Side-chain replacements in an antibody Fv modelled against a Collinsella endonuclease

The target was a DNA/RNA non-specific endonuclease from Collinsella.

Target sequence: MCGPESLGQGERGDISRIHPAGWRQQRYDFIPGQSLYNRCHLIAWSLCGENANRKNLLTGTRYLNETGMLPFEEQILGYIRDTGNHVLYRVTPMYNEEELVCRGVRLEAQSVEDHGKTLCFHVYCYNLQPHVQIDYATGRNQASGD

Starting Fv, numbered sequentially along each chain: VH: QVQLQQSGAELVRPGTSVKISCKASGYKFLAWDMGWVKQRPGHGLEWIGDIYPLTGGTNYNEKFKGKATLTADTSSSTAYMQLSSLTSEDSAVYFCATWNDDDIYWGQGTTLTVSS VL: DIQMTQSSSSFSVSLGDRTTITCKASEDIDDFLAWFQQKPGNAPRLLISGENLKETGVPSRFSGSGSGKDYTLSITSLQTEDVATYYCQQYDRDPFTFGGGTKLEIK

The predicted pose of the binder on its target:
């Protein structure tokens, strides 16, 4: 559950002690900031996310984080900031077989106090990067012709 | 391209406050940390603190608590650092820097001169 | 706080020579180390971060190596435009900290 207590949390430094599975980082000049992969947090529905965030990092693309997930994260935090209310939020990584890098994440959110009337979504964000071919079994990657 | 454009040089009197701006472009401002660094001759680079614009969360180097206050205006993609109770020891070049994991980019610097 | 130590404050090196700049962390930082180049009057510029990830446009003569607590920046075939101060920085955990810098000069 995410609520007003989640505001003001700047936990970047504490989450960077290990690389997630499939972290085959490369730089591409067509990606903002150039790095392909960013560490992506999983937030458990049942508890505040500080401890779960440290243990549940995954390898996500710049596109997944900034084009896929960020608009929904903004929506959740905006709702909390505007109302002082709570949101149940779950991020579920979706893997094929034994691949090290997920194919995407499912985001599920519901405003608590009004039983999802104001904020309710269930979406799938693809873990891909335009113009990059990713081997999801290993995390290896290369520029594509697409 | 990631670019950070800082406000211009400042000449101020001791005991006053100053607010330095850092305007970001070329990336998703909300998703990257923004930090501030002090540089004086003989003192190297000192990390002042940082802000995460999405949440508004801040971290400060203990040395700069009470001296620096970090804010961000998400509508203008601009971060600010206010320095209070200025003394000659605050005369320095101040840089903003933004980062996301392995990606780190710097502003051009703002020279602050505190003179009586 | 993690202390970052660059043992040499300056080097004088001949054009075309190879040089190395070292950086030691007080704790294991798991390759979360960046190297910056700074020329007088300019901002630091990222050269290398992480597992030897060069920013695009950084010449091939620059390379990073190391692990754990000990890291090096290597410059082969030194050029005149490489005259600068070089800083290491750890970004493993807060507060981020910098080495004292190493000034590289031409003999």
């Amino acid at each position: 559950m995410c609520g007003p207590e989640s505001l003001g949390q700047g936990e970047r430094g504490d989450i960077s002690r290990i690389h997630p599975a499939g972290w085959r980082q490369q730089r591409y000049d067509f990606i903002p900031g150039q790095s392909l992969y960013n560490r992506c947090h999983l937030i458990a529905w049942s508890l505040c996310g500080e401890n779960a965030n440290r243990k549940n990092l995954l390898t996500g693309t710049r596109y997944l984080n900034e084009t896929g997930m960020l608009p929904f994260e903004e929506q959740i935090l905006g709702y909390i900031r505007d109302t002082g209310n709570h949101v149940l939020y779950r991020v579920t990584p979706m893997y094929n077989e034994e691949e090290l890098v997920c194919r995407g994440v499912r985001l599920e959110a519901q405003s608590v106090e009004d039983h999802g009337k104001t904020l309710c979504f269930h979406v799938y964000c693809y873990n891909l990067q335009p113009h990059v071919q990713i081997d999801y079994a290993t995390g290896r990657n290369q520029a594509s012709g697409d | 391209q990631v670019q950070l454009q800082q406000s211009g040089a400042e000449l101020v009197r001791p005991g006053t406050s100053v607010k330095i701006s850092c305007k970001a472009s070329g990336y998703k401002f909300l998703a990257w940390d923004m930090g501030w660094v002090k540089q004086r001759p003989g003192h190297g680079l000192e990390w002042i603190g940082d802000i995460y614009p999405l949440t508004g969360g801040t971290n400060y180097n203990e040395k700069f608590k009470g001296k620096a206050t970090l804010t961000a205006d998400t509508s203008s993609s601009t971060a600010y650092m206010q320095l209070s109770s200025l003394t000659s020891e605050d005369s320095a070049v101040y840089f903003c820097a933004t980062w996301n994991d392995d990606d780190i980019y710097w502003g051009q610097g703002t020279t602050l001169t505190v003179s009586s | 706080d993690i202390q970052m130590t660059q043992s040499s404050s300056s080097f004088s090196v001949s054009l075309g020579d190879r040089t190395t700049i070292t950086c030691k962390a007080s704790e294991d930082i798991d390759d979360f180390l960046a190297w910056f180049q700074q020329k007088p009057g300019n901002a630091p510029r990222l050269l290398i971060s992480g597992e030897n990830l060069k920013e695009t446009g950084v010449p091939s003569r620059f390379s990073g190596s190391g692990s754990g607590k000990d890291y090096t920046l290597s410059i082969t075939s030194l050029q005149t435009e490489d005259v600068a101060t070089y800083y290491c920085q750890q970004y493993d955990r807060d507060p981020f900290t910098f080495g004292g810098g190493t000034k590289l000069e031409i003999k």

All structures and binding effects were computed rather than measured, and may be mistaken.

Round 1 made light F96I in CDR-L3, where the phenylalanine lay against target Arg12. The variant came out far behind the starting design in the prediction. It had no reliable pose, but a flat ring may suit the arginine better than a branched aliphatic chain.

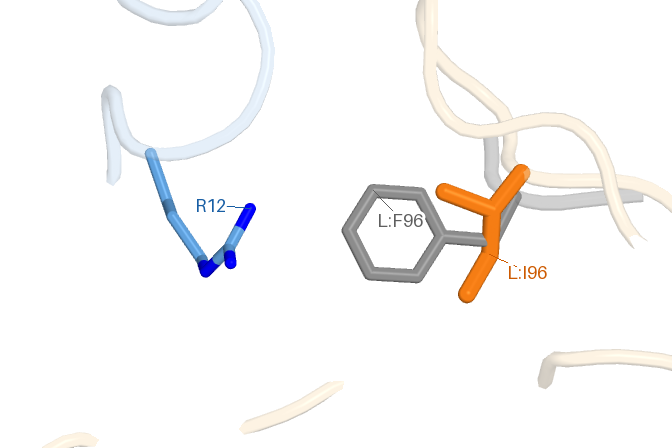
Light F96I overlaid on the parent's pose near Arg12, with the old side chain gray, the new one orange and target residues blue. The close-ups each come from a single predicted structure, whose polar contacts are dashed; the discussion ignores those that don't recur across predictions.

Round 2 tested light L53N + R93Y. Leu53, in CDR-L2, packed on target Gln25 and Arg27 and made a backbone hydrogen bond to the latter, while Arg93, in CDR-L3, grazed target Ser16 and Arg17. Predicted affinity decreased sharply. The complex could not be modelled with confidence, and either replacement could have been responsible.

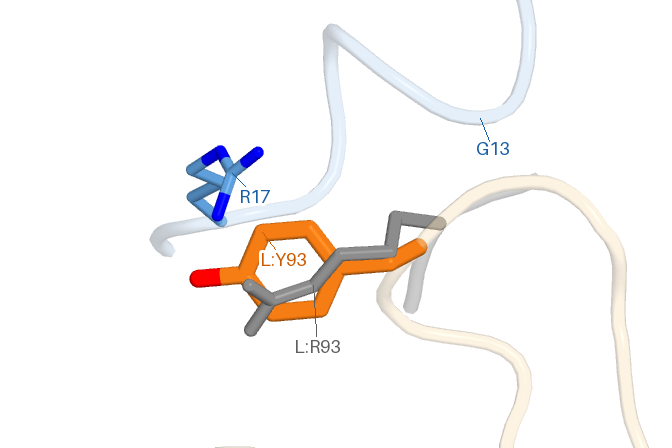
Light R93Y overlaid on the parent's pose near target Gly13 and Arg17.

Round 3 combined heavy L30H + Y105L. Leu30, in CDR-H1, rested on the target's helical Leu70 and Glu74, and Tyr105, in CDR-H3, packed on target Gly33 and hydrogen-bonded to its backbone. The pair came out behind in the prediction. In a different pose, His30 met target Leu70, Glu73 and Leu77, while Leu105 had no lasting contact. Losing the tyrosine's hold plausibly contributed.

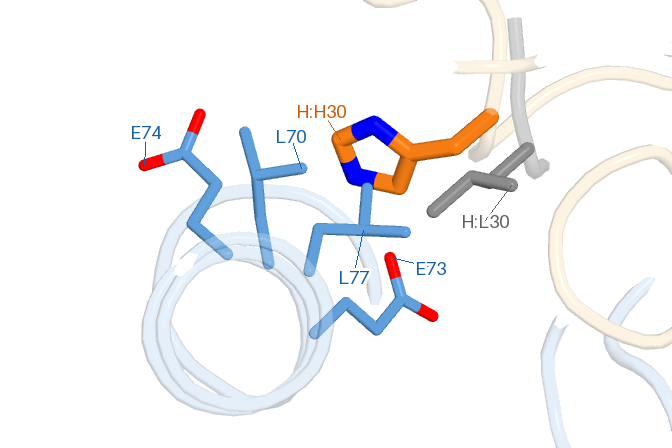
Heavy L30H near target Leu70, Glu73, Glu74 and Leu77, with the old binder overlaid on the new pose.

Round 4 introduced heavy D101Y in CDR-H3, where the aspartate formed a salt bridge with target Arg39 and a hydrogen bond to its backbone. A large decrease in predicted affinity followed. No dependable pose emerged, probably because a bulky neutral ring could not stand in for a compact carboxylate.

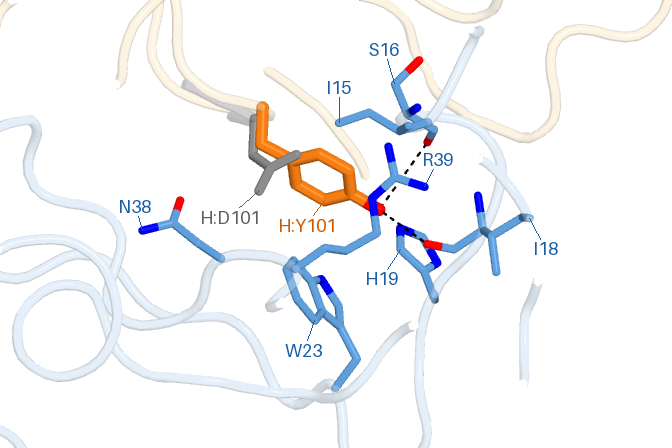
Heavy D101Y with target His19, Trp23, Asn38, Arg39 and nearby residues.

Round 5 made heavy D33N in CDR-H1, replacing an aspartate that packed and formed a salt bridge with target Arg12. Predicted affinity increased, and this variant became the parent. Asn33 hydrogen-bonded to target Glu11 instead, and heavy Trp32 lost its packing on target Arg62. An amide can donate a hydrogen bond to a glutamate that an aspartate would repel, which may have outweighed the lost salt bridge.

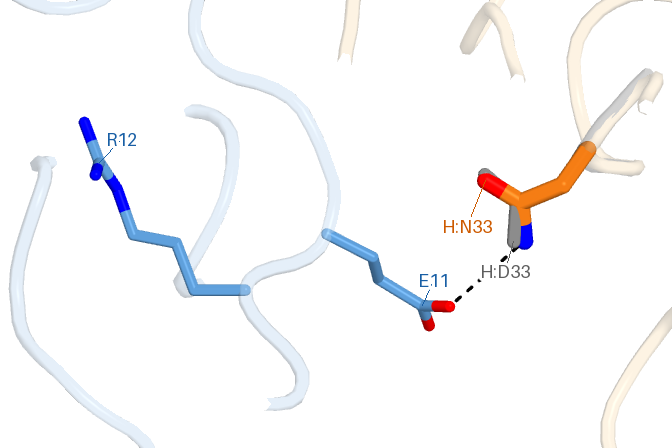
Heavy D33N beside target Glu11 and Arg12.

In round 6, heavy N100D altered a CDR-H3 residue that hydrogen-bonded to target Asn38 and Glu66 and packed on Arg62. The prediction placed it behind the parent. Asp100 gained a salt bridge to Arg62 but lost both hydrogen bonds and sat close to the like-charged Glu66. Repulsion and the loss of a donor probably cost more than the new pairing returned.

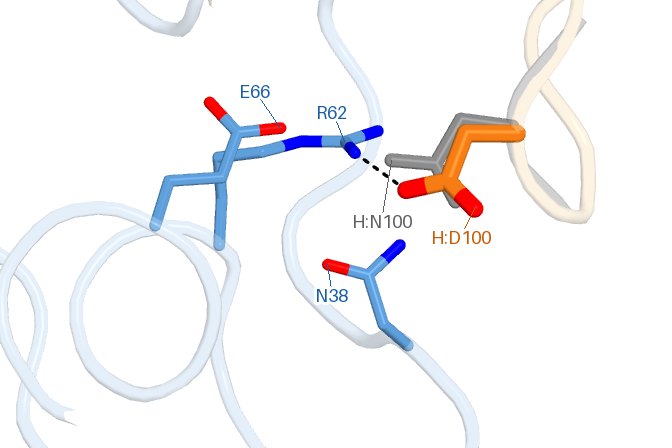
Heavy N100D among target Asn38, Arg62 and Glu66.

Round 7 applied heavy D101Y to the Asn33 parent, in which Asp101 had the same bonds to target Arg39 and packed on it and Asn38. Predicted affinity again decreased steeply. The pose was once more uncertain, suggesting that this site favored the small acid in both backgrounds.

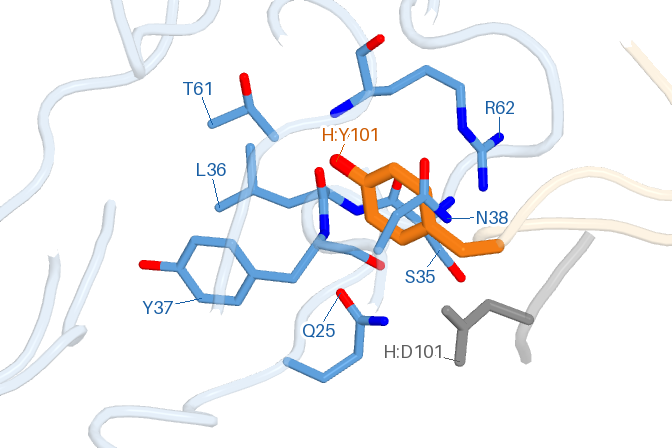
Heavy D101Y overlaid on the parent's pose near target Gln25, Tyr37, Asn38 and Arg62.

Round 8 paired heavy D102Y + light F96Y. Asp102, in CDR-H3, hydrogen-bonded to target Gln25, bonded through its backbone to Arg27 and formed a salt bridge with Arg39; Phe96 only brushed target Arg17. This variant came out far behind in the prediction. It gave no trustworthy pose. Disruption of the aspartate's polar network was a likely cause, although the replacements were not separated.

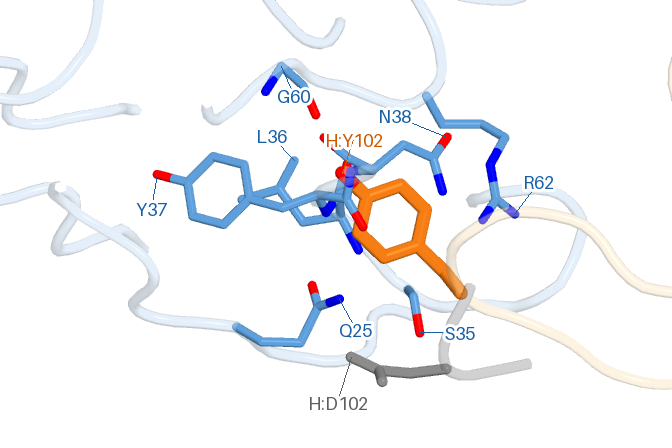
Heavy D102Y overlaid on the parent's pose near target Gln25, Ser35, Tyr37 and Arg62.

Round 9 tested light D31T + R93M. Asp31, in CDR-L1, skimmed target His19, and Arg93 lightly touched the target loop from Asp14 to Arg17. Predicted affinity decreased greatly. Thr31 and Met93 made only faint contacts, the pose shifted, and hydrogen bonds from heavy Thr55 to target Gln9 and from light Asp30 to target His19 disappeared. The original charges may have helped orient the Fv, but their slight contacts did not explain so large a loss.

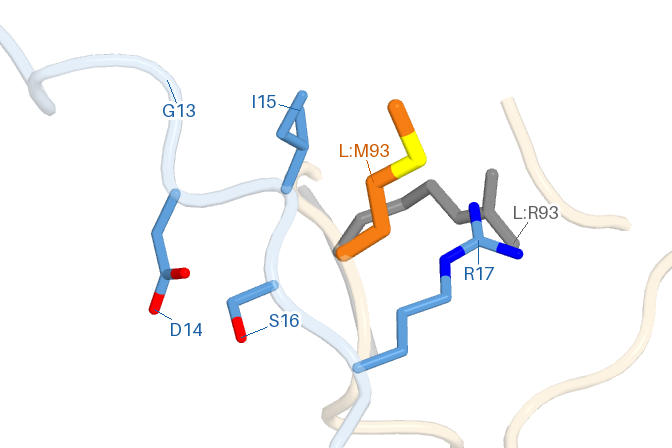
Light R93M beside the target loop from Gly13 to Arg17.

Round 10 made heavy L30F + Y52L. Leu30 packed on target Glu74, and Tyr52, in CDR-H2, on target Ser46. The prediction put the pair far behind the parent. Phe30 kept its contact, but Leu52 scarcely reached Ser46. Heavy Leu54 left target Leu70 and Glu74, and heavy Thr55 lost its bond to target Gln9. Despite a new salt bridge between light Asp94 and target Arg12, the size changes seemed to have unseated CDR-H2.

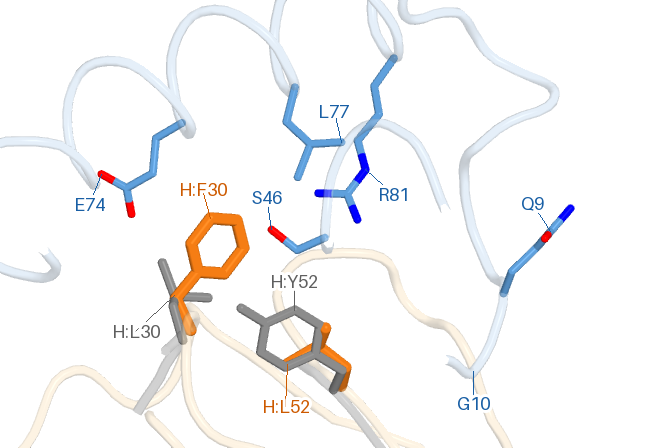
Heavy L30F + Y52L with target Gln9, Gly10, Ser46, Glu74, Leu77 and Arg81.

Round 11 examined heavy D102S alone, at the aspartate that engaged target Gln25, Arg27 and Arg39. Predicted affinity decreased. Ser102 kept a hydrogen bond to Gln25 and added one to the backbone of target Tyr37, but the links to both arginines were gone. Together with round 8, this suggested that the negative charge mattered here.

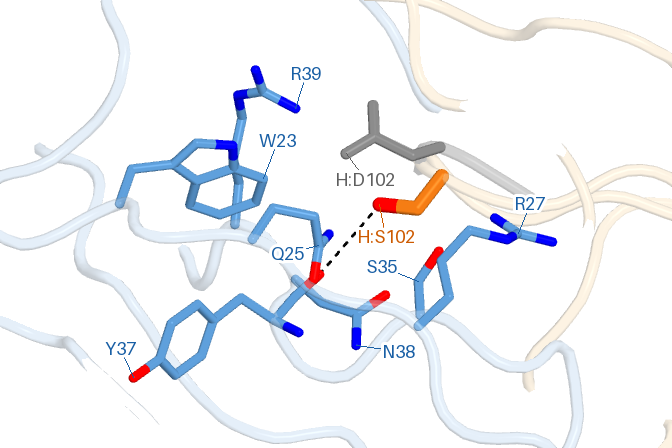
Heavy D102S with target Gln25, Arg27, Tyr37, Arg39 and their neighbors.

Round 12 combined heavy N100V + light E51N. Asn100 bridged target Asn38 and Glu66 while packing on Arg62, whereas Glu51, in CDR-L2, made glancing contact with target His19. The result lay far behind the parent in the prediction. No pose was well defined. Valine cannot supply the amide's hydrogen bonds, though the light-chain replacement may also have contributed.

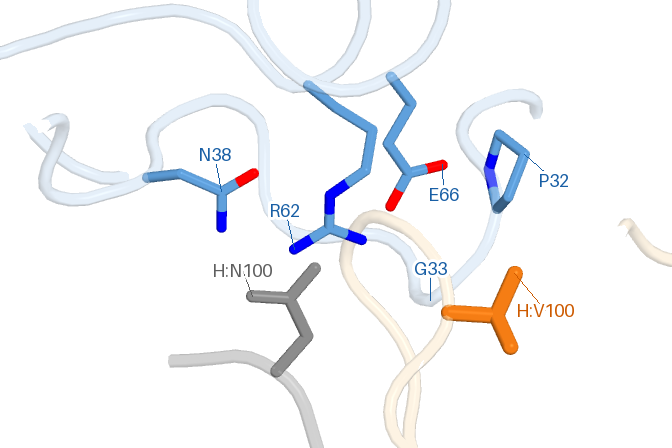
Heavy N100V overlaid on the parent's pose near target Gly33, Asn38, Arg62 and Glu66.

In round 13, heavy Y105F removed the hydroxyl from the tyrosine that packed and hydrogen-bonded at target Gly33. The variant came out behind in the prediction. Phe105 retained the packing but not the bond, and gains elsewhere, including a salt bridge from light Glu55 to target Arg27, did not compensate. The hydroxyl therefore appeared useful, consistent with round 3.

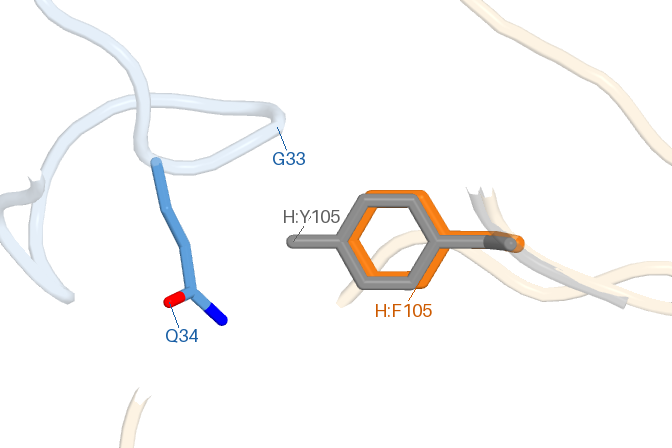
Heavy Y105F beside target Gly33 and Gln34.

Round 14 introduced heavy N100K at the asparagine contacting target Asn38, Arg62 and Glu66. Predicted affinity decreased by a wide margin. The Fv could not be placed reliably. Lysine might have complemented Glu66, but it is long and shares the charge of Arg62. All the replacements tried here were consistent with a site that prefers a small, neutral, polar group.

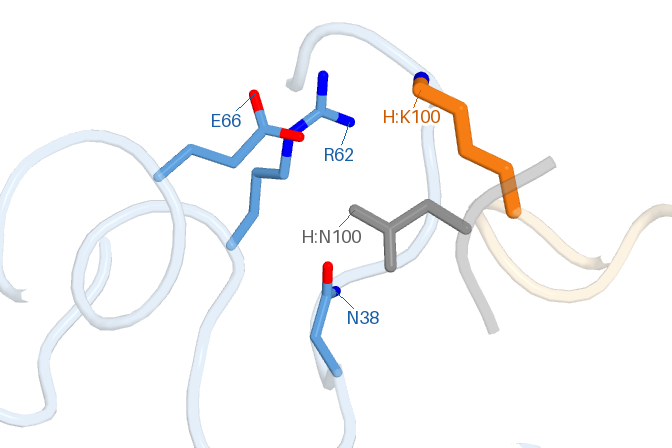
Heavy N100K among target Asn38, Arg62 and Glu66.

Round 15 tested heavy I104F + light D92Y. Ile104, in CDR-H3, had no persistent target contact. Asp92, in CDR-L3, packed on target Ser16 and hydrogen-bonded to it and to Arg17. The pair came out ahead in the prediction and was carried forward as the parent. Phe104 likewise made no steady contact, while Tyr92 packed on Ser16 and bonded to Arg17 through its backbone. Heavy Trp32 regained target Arg62 and heavy Asp101 added a hydrogen bond to target Asn38, although heavy Asn100 lost its bond to target Glu66. The rings may have settled the binder's loops, but neither could be credited alone.

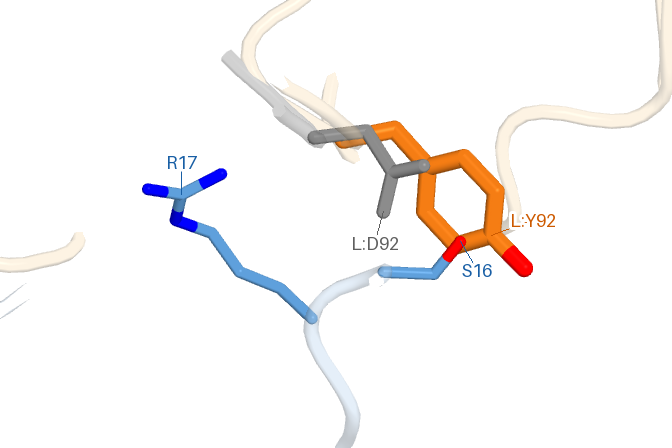
Light D92Y beside target Ser16 and Arg17.

Round 16 made light R93K, at an arginine that now hydrogen-bonded to target Ser16. Predicted affinity was essentially unchanged, and the parent was retained. Lys93 packed on Ser16 without the bond, suggesting that another long, basic side chain could serve.

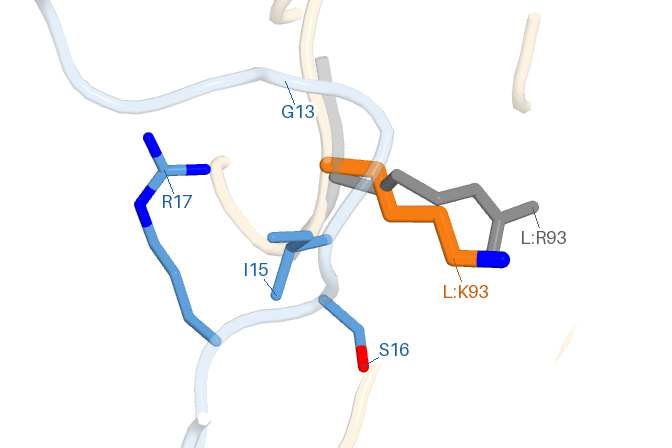
Light R93K near target Gly13, Ile15, Ser16 and Arg17.

Round 17 examined light S49T, at a framework serine hydrogen-bonded to target Arg27. It came out level in the prediction and was not adopted. Thr49 preserved the bond, so the hydroxyl was probably the relevant feature. Light Leu53 gained packing on target Gln26 and Arg27, while light Asp30 and Phe32 each gave up a contact.

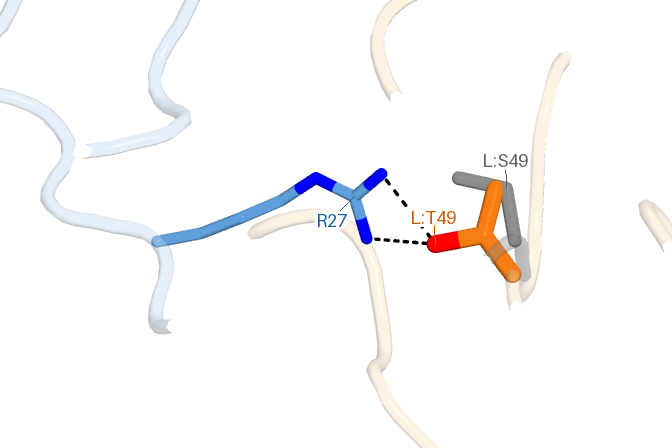
Light S49T beside target Arg27.

The best design was the round 15 variant, carrying heavy D33N + heavy I104F + light D92Y. It came out far ahead of the starting design in the prediction, with a confidently modelled interface.

Final sequence: VH: QVQLQQSGAELVRPGTSVKISCKASGYKFLAWNMGWVKQRPGHGLEWIGDIYPLTGGTNYNEKFKGKATLTADTSSSTAYMQLSSLTSEDSAVYFCATWNDDDFYWGQGTTLTVSS VL: DIQMTQSSSSFSVSLGDRTTITCKASEDIDDFLAWFQQKPGNAPRLLISGENLKETGVPSRFSGSGSGKDYTLSITSLQTEDVATYYCQQYYRDPFTFGGGTKLEIK

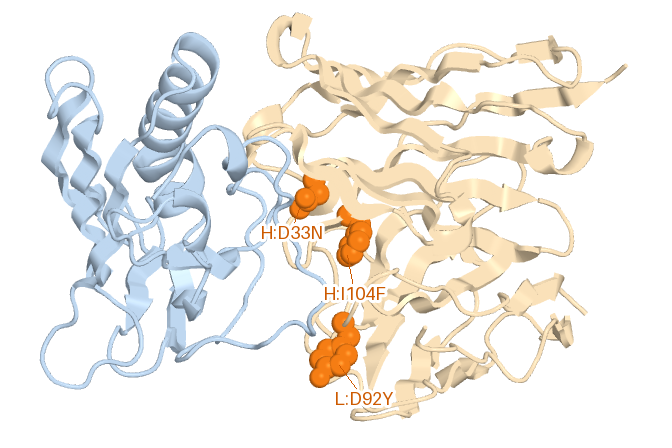
The final complex, with the target pale blue, the binder pale orange and side chains that differ from the start as orange spheres.

Overall, the predictions favored an acidic CDR-H3, with heavy Asp101, Asp102 and the unvaried Asp103 facing target Arg39, Arg27 and Arg62. They preferred neutral amides where the target presented opposite charges together: heavy Asn33 near Glu11 and Arg12, and heavy Asn100 near Arg62 and Glu66. They also favored a tyrosine at heavy 105 for target Gly33, an aromatic ring at light 96 near the target's arginines, and heavy Phe104 with light Tyr92 as a pair. Either basic residue served at light 93, as did either small hydroxyl residue at light 49. Heavy Leu30, Ala31 and Leu54 supplied nonpolar packing on the target helix bearing Leu70, Glu74 and Leu77. The changes to avoid, according to the predictions, were bulk or loss of charge at heavy 101 and 102, either charge at heavy 100, removal of the hydroxyl at heavy 105, and resizing heavy 30 and 52 together.